A binder for this site had to cover a helical surface where small nonpolar side chains lie among polar and charged ones. The chemical problem was to shield the nonpolar parts from water without burying a polar group that had no partner. The target was a BadM/Rrf2 family transcriptional regulator from Sporomusaceae, and the binder was an 82-residue minibinder.

Target sequence: MQFNQATDYAFRVIIHLAELPEGELANSQAIAEEQNIPIGFLQKIMRSLVKGELVKSYRGVDGGFVLATSAEKISLLDVIEVMEGPLDLQRCLKEESACTKGCNAKCPVHTSLAVIQANFTKALSEVNFAGLVGKYKEER

Starting binder: GPDFARLSPRSQRFLRRQVRERFGPAPEDFPKPILRLQVEAAQIYLDIRYERARRRGASPAIIRAIERLRESAAEARRELEQ

This is the structural model for those sequences.
């Protein structure tokens, strides 16, 4: 399983915003420069994060971005679902045509993998960005 | 099949609704070991939905609705362990 590049950048964006001092906004240019993200790609990522209600956008000369909610309420799963859609470790869990044997929920292998996927999804939901920022600061 | 038919009406409704949403085909023909795994996966996703709803301050009505589904899942799991 592999997340697309936009998801990796989105994690960096959320961490960047989580580290902002209270009341401070971050503009796209500053984020792009600090996180080494092409500005056009960053703007696409920010649109997704705003649509997904993880980031709030303010217009104008003094505008910018902040987290829409506290970092402790944002999990890795939240970001992944905004950027990738629902997590799917195996295509035949969603699309019968993707399974070469034509098996689906009746197959014990397929169903066992669905439980593994559910547990993996749960593990992602249990890691929040406040904890991640704390670990980063602790290691400095 | 016979394993599904032995379940209580409440557990049958749970499996038809919640398990079909995630696995597609109707559960009526599945043997007990498959039904157990499907309920286990459904329980995990209900736990994720519950914690997310609580974190985001969902209304008490939404929280109670998820709790009722978790209770139905737990009951279905117990029935399938017999």
């Amino acid at each position: 399983m592999q997340f697309n590049q936009a998801t990796d950048y989105a994690f960096r964006v959320i961490i960047h915003l989580a580290e902002l001092p209270e009341g401070e906004l971050a503009n796209s240019q500053a984020i792009a420069e600090e996180q080494n993200i092409p500005i056009g790609f960053l703007q696409k990522i920010m649109r997704s994060l705003v649509k997904g209600e993880l980031v709030k956008s303010y217009r104008g000369v003094d505008g910018g971005f902040v987290l829409a909610t506290s970092a402790e309420k944002i999990s890795l799963l939240d970001v992944i679902e905004v950027m990738e859609g629902p997590l799917d470790l195996q295509r035949c869990l969603k699309e019968e045509s993707a399974c070469t044997k034509g098996c689906n929920a009746k197959c014990p292998v397929h169903t066992s993998l669905a439980v593994i996927q559910a547990n993996f999804t749960k593990a992602l939901s249990e890691v929040n960005f406040a904890g991640l920022v704390g670990k980063y600061k602790e290691e400095r | 099949g016979p394993d599904f038919a032995r379940l209580s009406p409440r557990s049958q409704r749970f499996l038809r609704r919640q398990v079909r949403e995630r696995f597609g085909p109707a559960p009526e023909d599945f043997p007990k070991p498959i039904l157990r795994l499907q309920v286990e996966a459904a329980q995990i996703y209900l736990d994720i939905r519950y914690e997310r709803a609580r974190r985001r301050g969902a209304s008490p009505a939404i929280i109670r609705a998820i709790e009722r589904l978790r209770e139905s899942a737990a009951e279905a799991r117990r029935e399938l362990e017999q």

The binder's third helix ran along the site, with its second helix and the intervening loop at one end. Each mutant was compared with the parent, the best design up to that point. All structures and changes in binding came from a computational model that judged predicted interfaces, and none was measured.

## Ala41 to Val

Changing binder Ala41 to Val, in the third helix, made no appreciable difference to predicted binding. Alanine had rested on target Val115, and valine also reached target Ala114, but binder Glu40 lost its hold on Val115. The changes may have cancelled out, and the parent stayed.

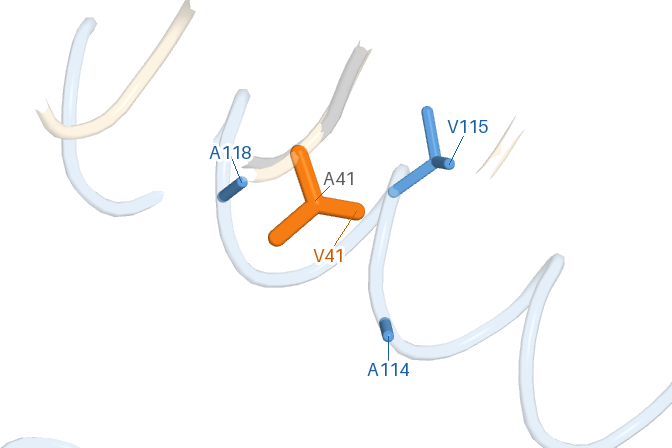
Ala41 to Val near target Ala114, Val115 and Ala118, with the old side chain gray, the new one orange and target residues blue. In every panel, a dashed line is a polar contact in that particular model; the description keeps to bonds found in a majority of the models.

## Ile34 to Leu

Replacing binder Ile34 with Leu, early in the third helix, gave a predicted loss. Leucine kept isoleucine's packing against target Pro108 and Thr111 and added Lys106, so the contacts did not explain the result. Isoleucine's branching may simply have fitted better.

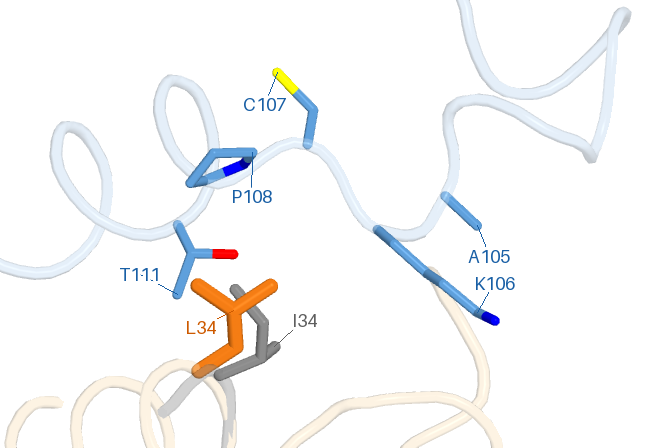
Ile34 to Leu beside target Lys106, Pro108 and Thr111.

## Ile44 to His

With Ile44 changed to His, midway along the third helix, the binder was far less likely to bind, by the model. Isoleucine had lain against target Ala118, Asn119 and Lys122, whereas the mutant could not be placed reliably. A flat, polar ring was probably a poor replacement for an aliphatic side chain there.

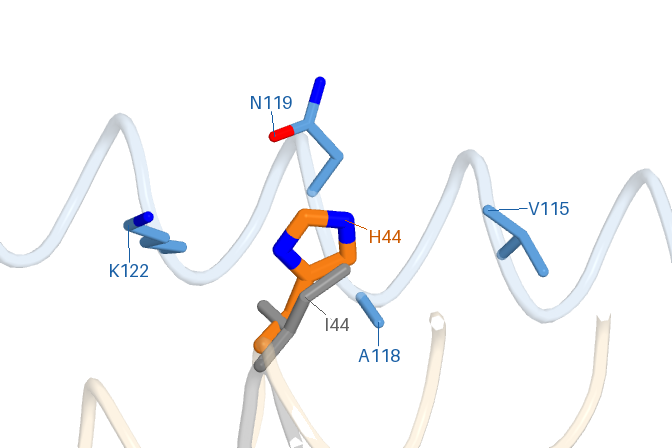
Ile44 to His with target Ala118, Asn119 and Lys122.

## Arg52 to Lys

Swapping binder Arg52 for Lys, further along the same helix, left predicted binding about level. Arginine had formed salt bridges with target Asp78 and Glu81, and lysine retained only the one to Asp78. A positive charge paired with Asp78 seemed sufficient, but the substitution was not kept.

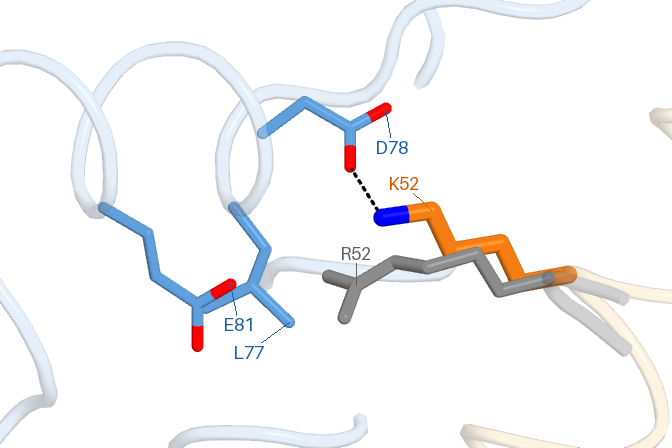
Arg52 to Lys facing target Asp78 and Glu81.

## Arg55 to Tyr

A predicted loss followed the substitution of binder Arg55 to Tyr, late in the third helix. The salt bridge to target Asp78 disappeared. Tyrosine instead hydrogen-bonded to the backbone of target Glu72 and leaned on Glu72 and Lys73, which apparently did not make up for the missing charge pair.

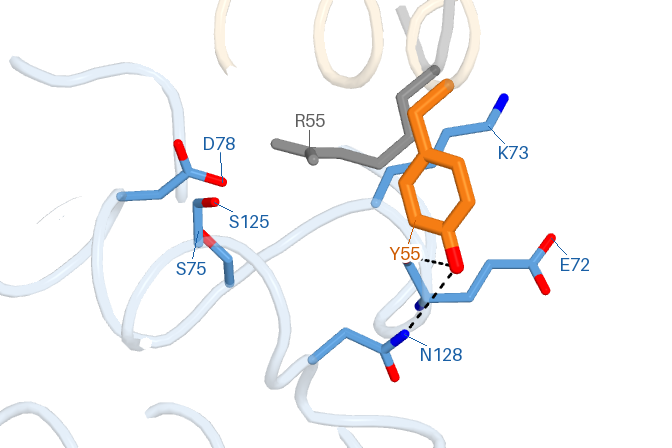
Arg55 to Tyr among target Glu72, Lys73 and Asp78.

## Phe30 to Trp

Changing Phe30 to Trp, in the loop before the third helix, made the binder less likely to bind, by the model. Both rings covered target Ala105 and Lys106. Elsewhere, binder Gln38 gained contact with target Thr111, while binder Phe23 left target Ala114 and binder Ile44 left target Asn119. The larger ring may have shifted how the binder sat.

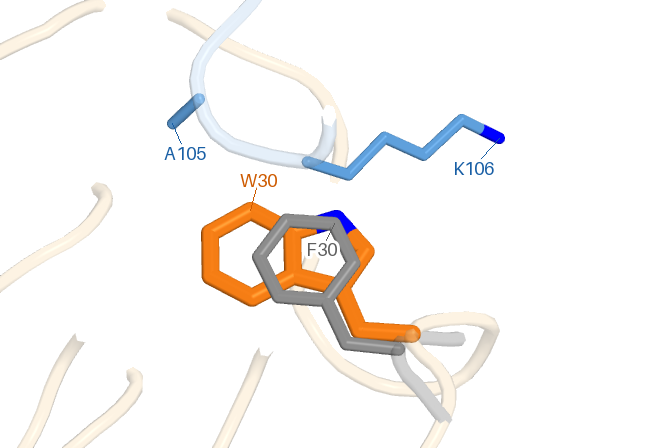
Phe30 to Trp against target Ala105 and Lys106.

## Phe30 to Tyr, Glu40 to Met, Asp47 to Tyr

This mutant combined Phe30 to Tyr in the loop with Glu40 to Met and Asp47 to Tyr in the third helix, and the predicted loss was large. In the parent, Phe30 had covered target Ala105 and Lys106, Glu40 had met target Val115, and Asp47 had only grazed target Lys122. No dependable complex emerged, and the loss could not be assigned to one substitution.

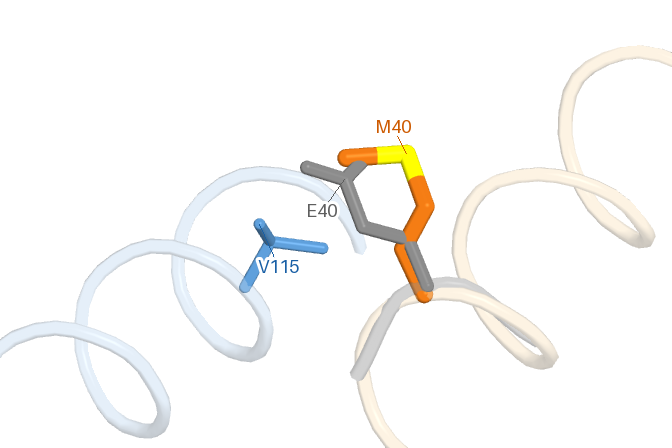
Glu40 to Met near target Val115, with the mutant laid onto the parent's pose.

## Tyr45 to Val, Ile48 to Gly, Arg52 to Gln

Changing Tyr45 to Val, Ile48 to Gly and Arg52 to Gln, all in the third helix, left the binder much less likely to bind, by the model. Its position on the target became uncertain. Together the substitutions removed a hydrogen bond to target Gln117, side chains that covered target Ala118, Thr121 and Lys122, and the charge facing target Asp78 and Glu81. Any of these could have mattered.

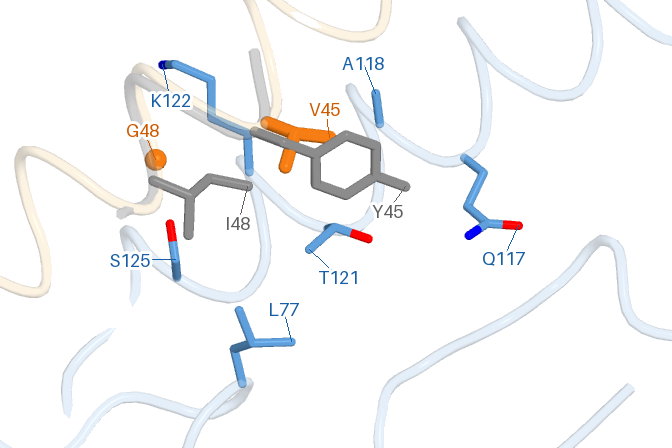
Tyr45 to Val and Ile48 to Gly near target Gln117, Ala118, Thr121 and Lys122.

## Arg22 to Glu, Phe30 to Leu, Arg56 to Tyr

Arg22 to Glu in the second helix, Phe30 to Leu in the loop and Arg56 to Tyr in the third helix together produced a predicted loss. Arg22 had brushed target Leu93, and glutamate found no lasting partner. Leu30 kept target Lys106 but lost Ala105, and binder Phe23 lost target Ala114. Tyr56 traded the salt bridge with target Asp78 for hydrogen bonds to Asp78 and the backbone of target Lys73, against which it also packed. Lost packing and lost charge were both plausible causes.

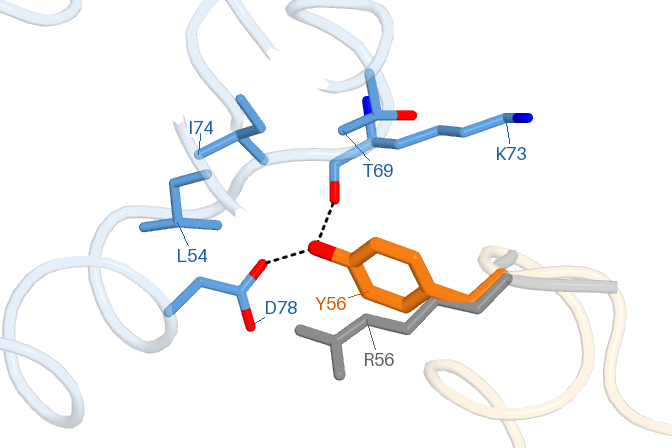
Arg56 to Tyr beside target Lys73 and Asp78.

## Pro25 to Leu

The binder was less likely to bind, by the model, after loop residue Pro25 was changed to Leu. Proline had rested on target Ala105, but leucine made no consistent contact, and binder Ile44 lost target Asn119. The longer side chain may have suited this part of the loop poorly.

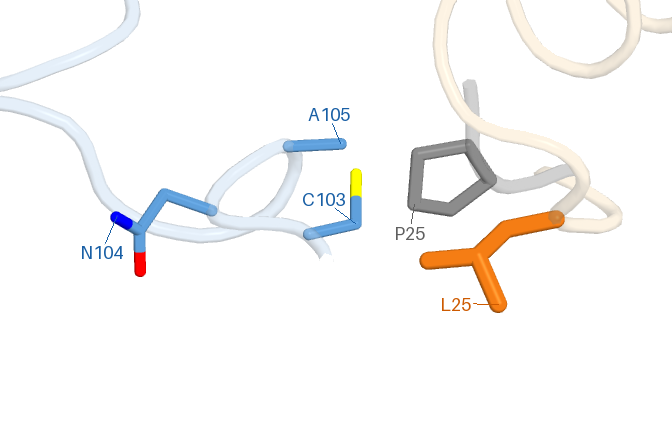
Pro25 to Leu near target Asn104 and Ala105.

## Phe30 to Trp, Ala41 to Leu, Arg55 to Glu

Combining binder Phe30 to Trp, Ala41 to Leu and Arg55 to Glu brought a large predicted loss. The model found no trustworthy placement. Trp30 had already been unfavorable alone, Leu41 added bulk where alanine had met target Val115, and Glu55 put a negative charge where arginine had paired with target Asp78. Crowding and repulsion may both have contributed.

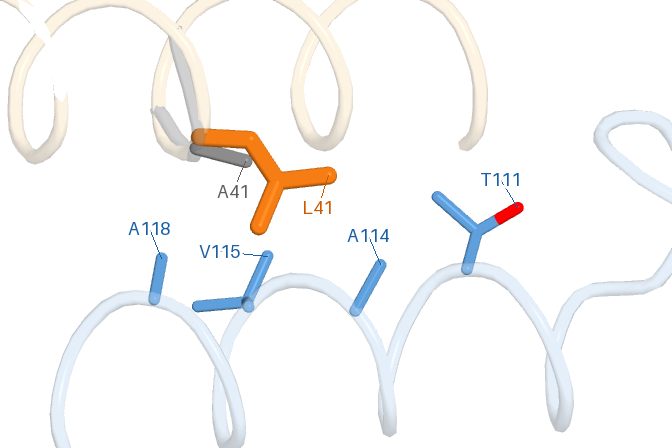
Ala41 to Leu near target Ala114, Val115 and Ala118, with the mutant laid onto the parent's pose.

## Tyr45 to Gly

On its own, binder Tyr45 to Gly caused a large predicted loss. Tyrosine had hydrogen-bonded to target Gln117 while its ring covered Ala118 and Thr121, and without it the binding mode was unresolved. Glycine offers neither interaction and tends to weaken helices, so both the interface and the third helix may have suffered.

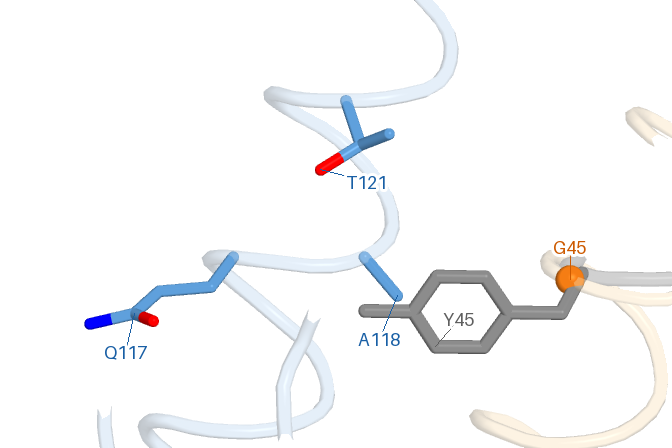
Tyr45 to Gly opposite target Gln117, Ala118 and Thr121.

## Ile48 to Lys

Changing Ile48 to Lys, in the third helix, made the binder far less likely to bind, by the model. Isoleucine had packed against target Thr121 and Lys122, and the mutant had no reliable bound arrangement. The position probably needed nonpolar bulk, and a positive charge beside target Lys122 may have added repulsion.

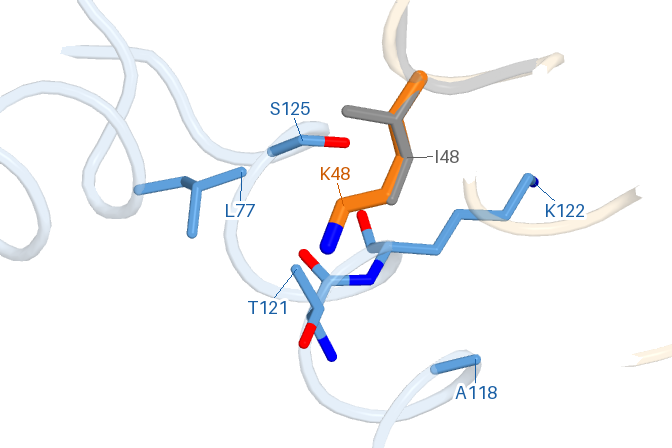
Ile48 to Lys near target Thr121 and Lys122, with the mutant laid onto the parent's pose.

## Arg56 to Glu

Reversing the charge of binder Arg56 with Glu resulted in a predicted loss. Arginine had paired with target Asp78, while glutamate held no persistent contact. As at binder position 55, the acidic patch appeared to prefer a positive partner.

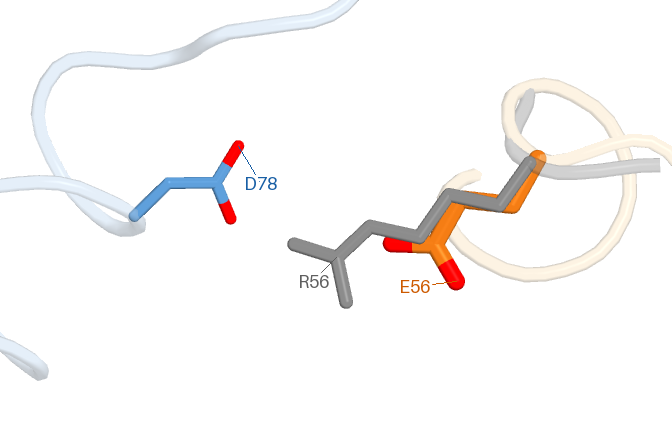
Arg56 to Glu near target Asp78.

## Leu37 to Asp

Replacing Leu37 with Asp, in the third helix, made the binder more likely to bind, by the model. Aspartate preserved leucine's packing on target Thr111 and Val115 and added a hydrogen bond to Thr111. Binder Phe23 also gained target His110, while binder Ile44 lost target Asn119. Giving the threonine a polar partner probably helped. This mutant became the parent.

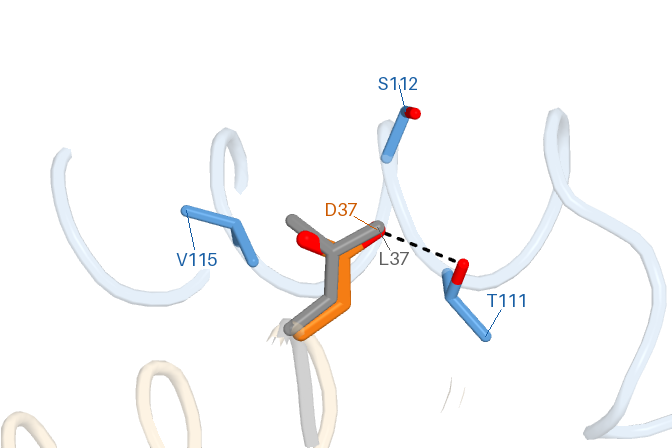
Leu37 to Asp beside target Thr111, Ser112 and Val115.

## Glu21 to Tyr, Arg22 to Gln, Ile48 to Ser

Glu21 to Tyr and Arg22 to Gln in the second helix, with Ile48 to Ser in the third, led to a large predicted loss. The complex could not be modelled with confidence. In the new parent, Glu21 had no regular partner, Arg22 formed a salt bridge with target Asp88, and Ile48 lay on target Thr121 and Lys122. Losing isoleucine was a likely cause, given the earlier result with lysine, but serine was not tested alone.

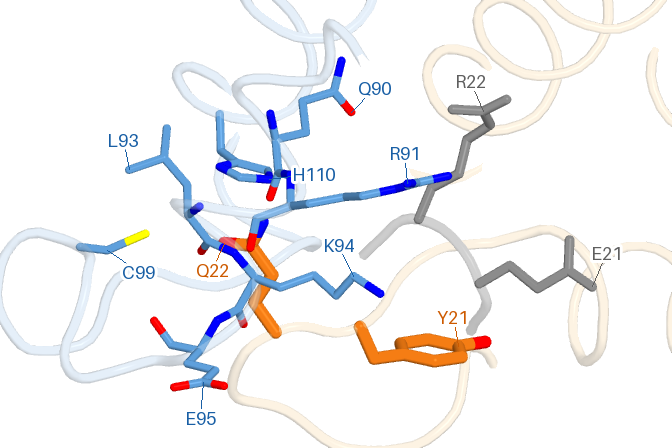
Arg22 to Gln and Glu21 to Tyr near target Gln90, Leu93 and His110, with the mutant laid onto the parent's pose.

## Pro25 to Ala, Asp29 to Glu, Lys32 to Arg

Pro25 to Ala and Asp29 to Glu in the loop, together with Lys32 to Arg in the third helix, yielded a predicted gain. Binder residue 25 only skimmed target Ala105 before and after. Glu29 lost aspartate's faint contact with target Lys106, residue 32 stayed free of steady contacts, and binder Phe23 lost target His110. These contacts did not account for the gain, and no single substitution could be credited. All three entered the parent.

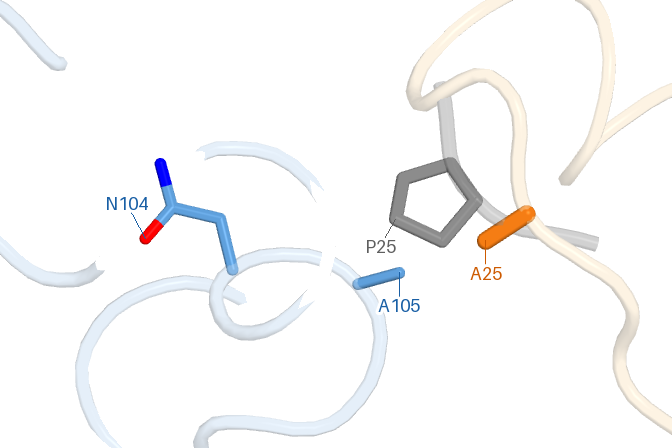
Pro25 to Ala near target Asn104 and Ala105.

## Phe30 to Tyr

Changing loop residue Phe30 to Tyr, this time alone, left the binder less likely to bind, by the model. The ring still covered target Ala105 and Lys106, and binder Arg55 gained contact with target Lys73, so the contacts offered no clear reason. Like tryptophan, tyrosine added size and a polar group, either of which may have been unwelcome.

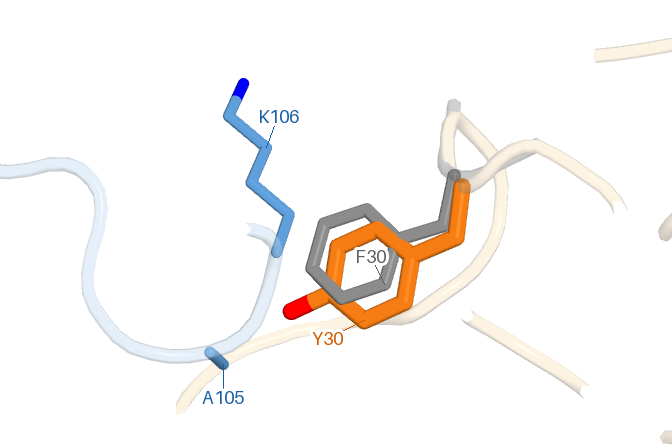
Phe30 to Tyr against target Ala105 and Lys106.

## Gln38 to His

The substitution of binder Gln38 to His, in the third helix, brought a predicted gain. Histidine kept glutamine's hydrogen bond to the backbone of target Ala105 and added packing against Ala105 and Thr111. Binder Arg55 also picked up target Lys73. The ring plausibly covered more surface while still satisfying the backbone, and it was kept.

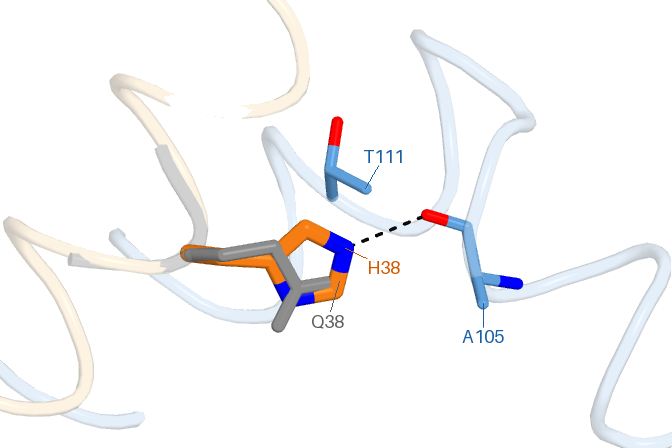
Gln38 to His beside target Ala105 and Thr111.

## The resulting design

The best design carried Pro25 to Ala, Asp29 to Glu, Lys32 to Arg, Leu37 to Asp and Gln38 to His. It was far more likely to bind than the starting binder, by the model, and its interface was predicted with confidence.

Final binder: GPDFARLSPRSQRFLRRQVRERFGAAPEEFPRPILRDHVEAAQIYLDIRYERARRRGASPAIIRAIERLRESAAEARRELEQ

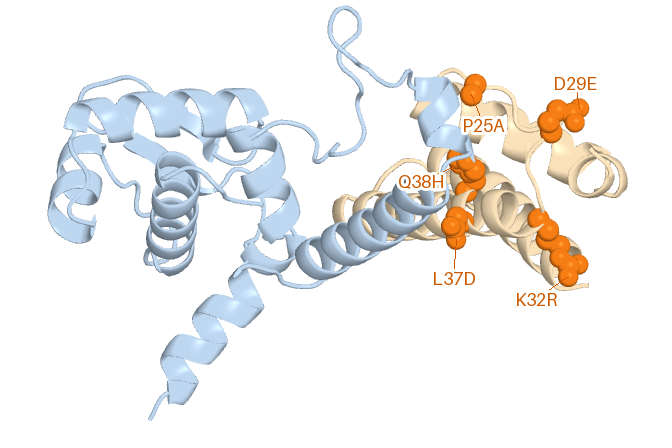
The whole final complex, with the target pale blue, the binder pale orange and side chains that differ from the start as orange spheres.

## What this target wanted

The predictions favored a core of binder Ile44, Tyr45 and Ile48, with aliphatic bulk over target Ala118, Thr121 and Lys122 and an aromatic ring able to hydrogen-bond to target Gln117. Histidine at 44, glycine at 45 and lysine at 48 each caused a large predicted loss alone.

Near target Asp78 and Glu81, they favored positive side chains at binder positions 52, 55 and 56. Lysine served about as well as arginine at 52, but tyrosine at 55 and glutamate at 56 were choices to avoid.

Around target Ala105 and Thr111, they favored polar side chains that could both pack and hydrogen-bond, as binder Asp37 and His38 did. Nearby, the model preferred binder Phe30 to tyrosine or tryptophan, Ile34 to leucine, and Pro25 to leucine, while position 41 accepted alanine or valine. Extra contacts alone did not ensure a predicted gain, and the single substitutions that helped kept the old side chain's interactions while adding to them.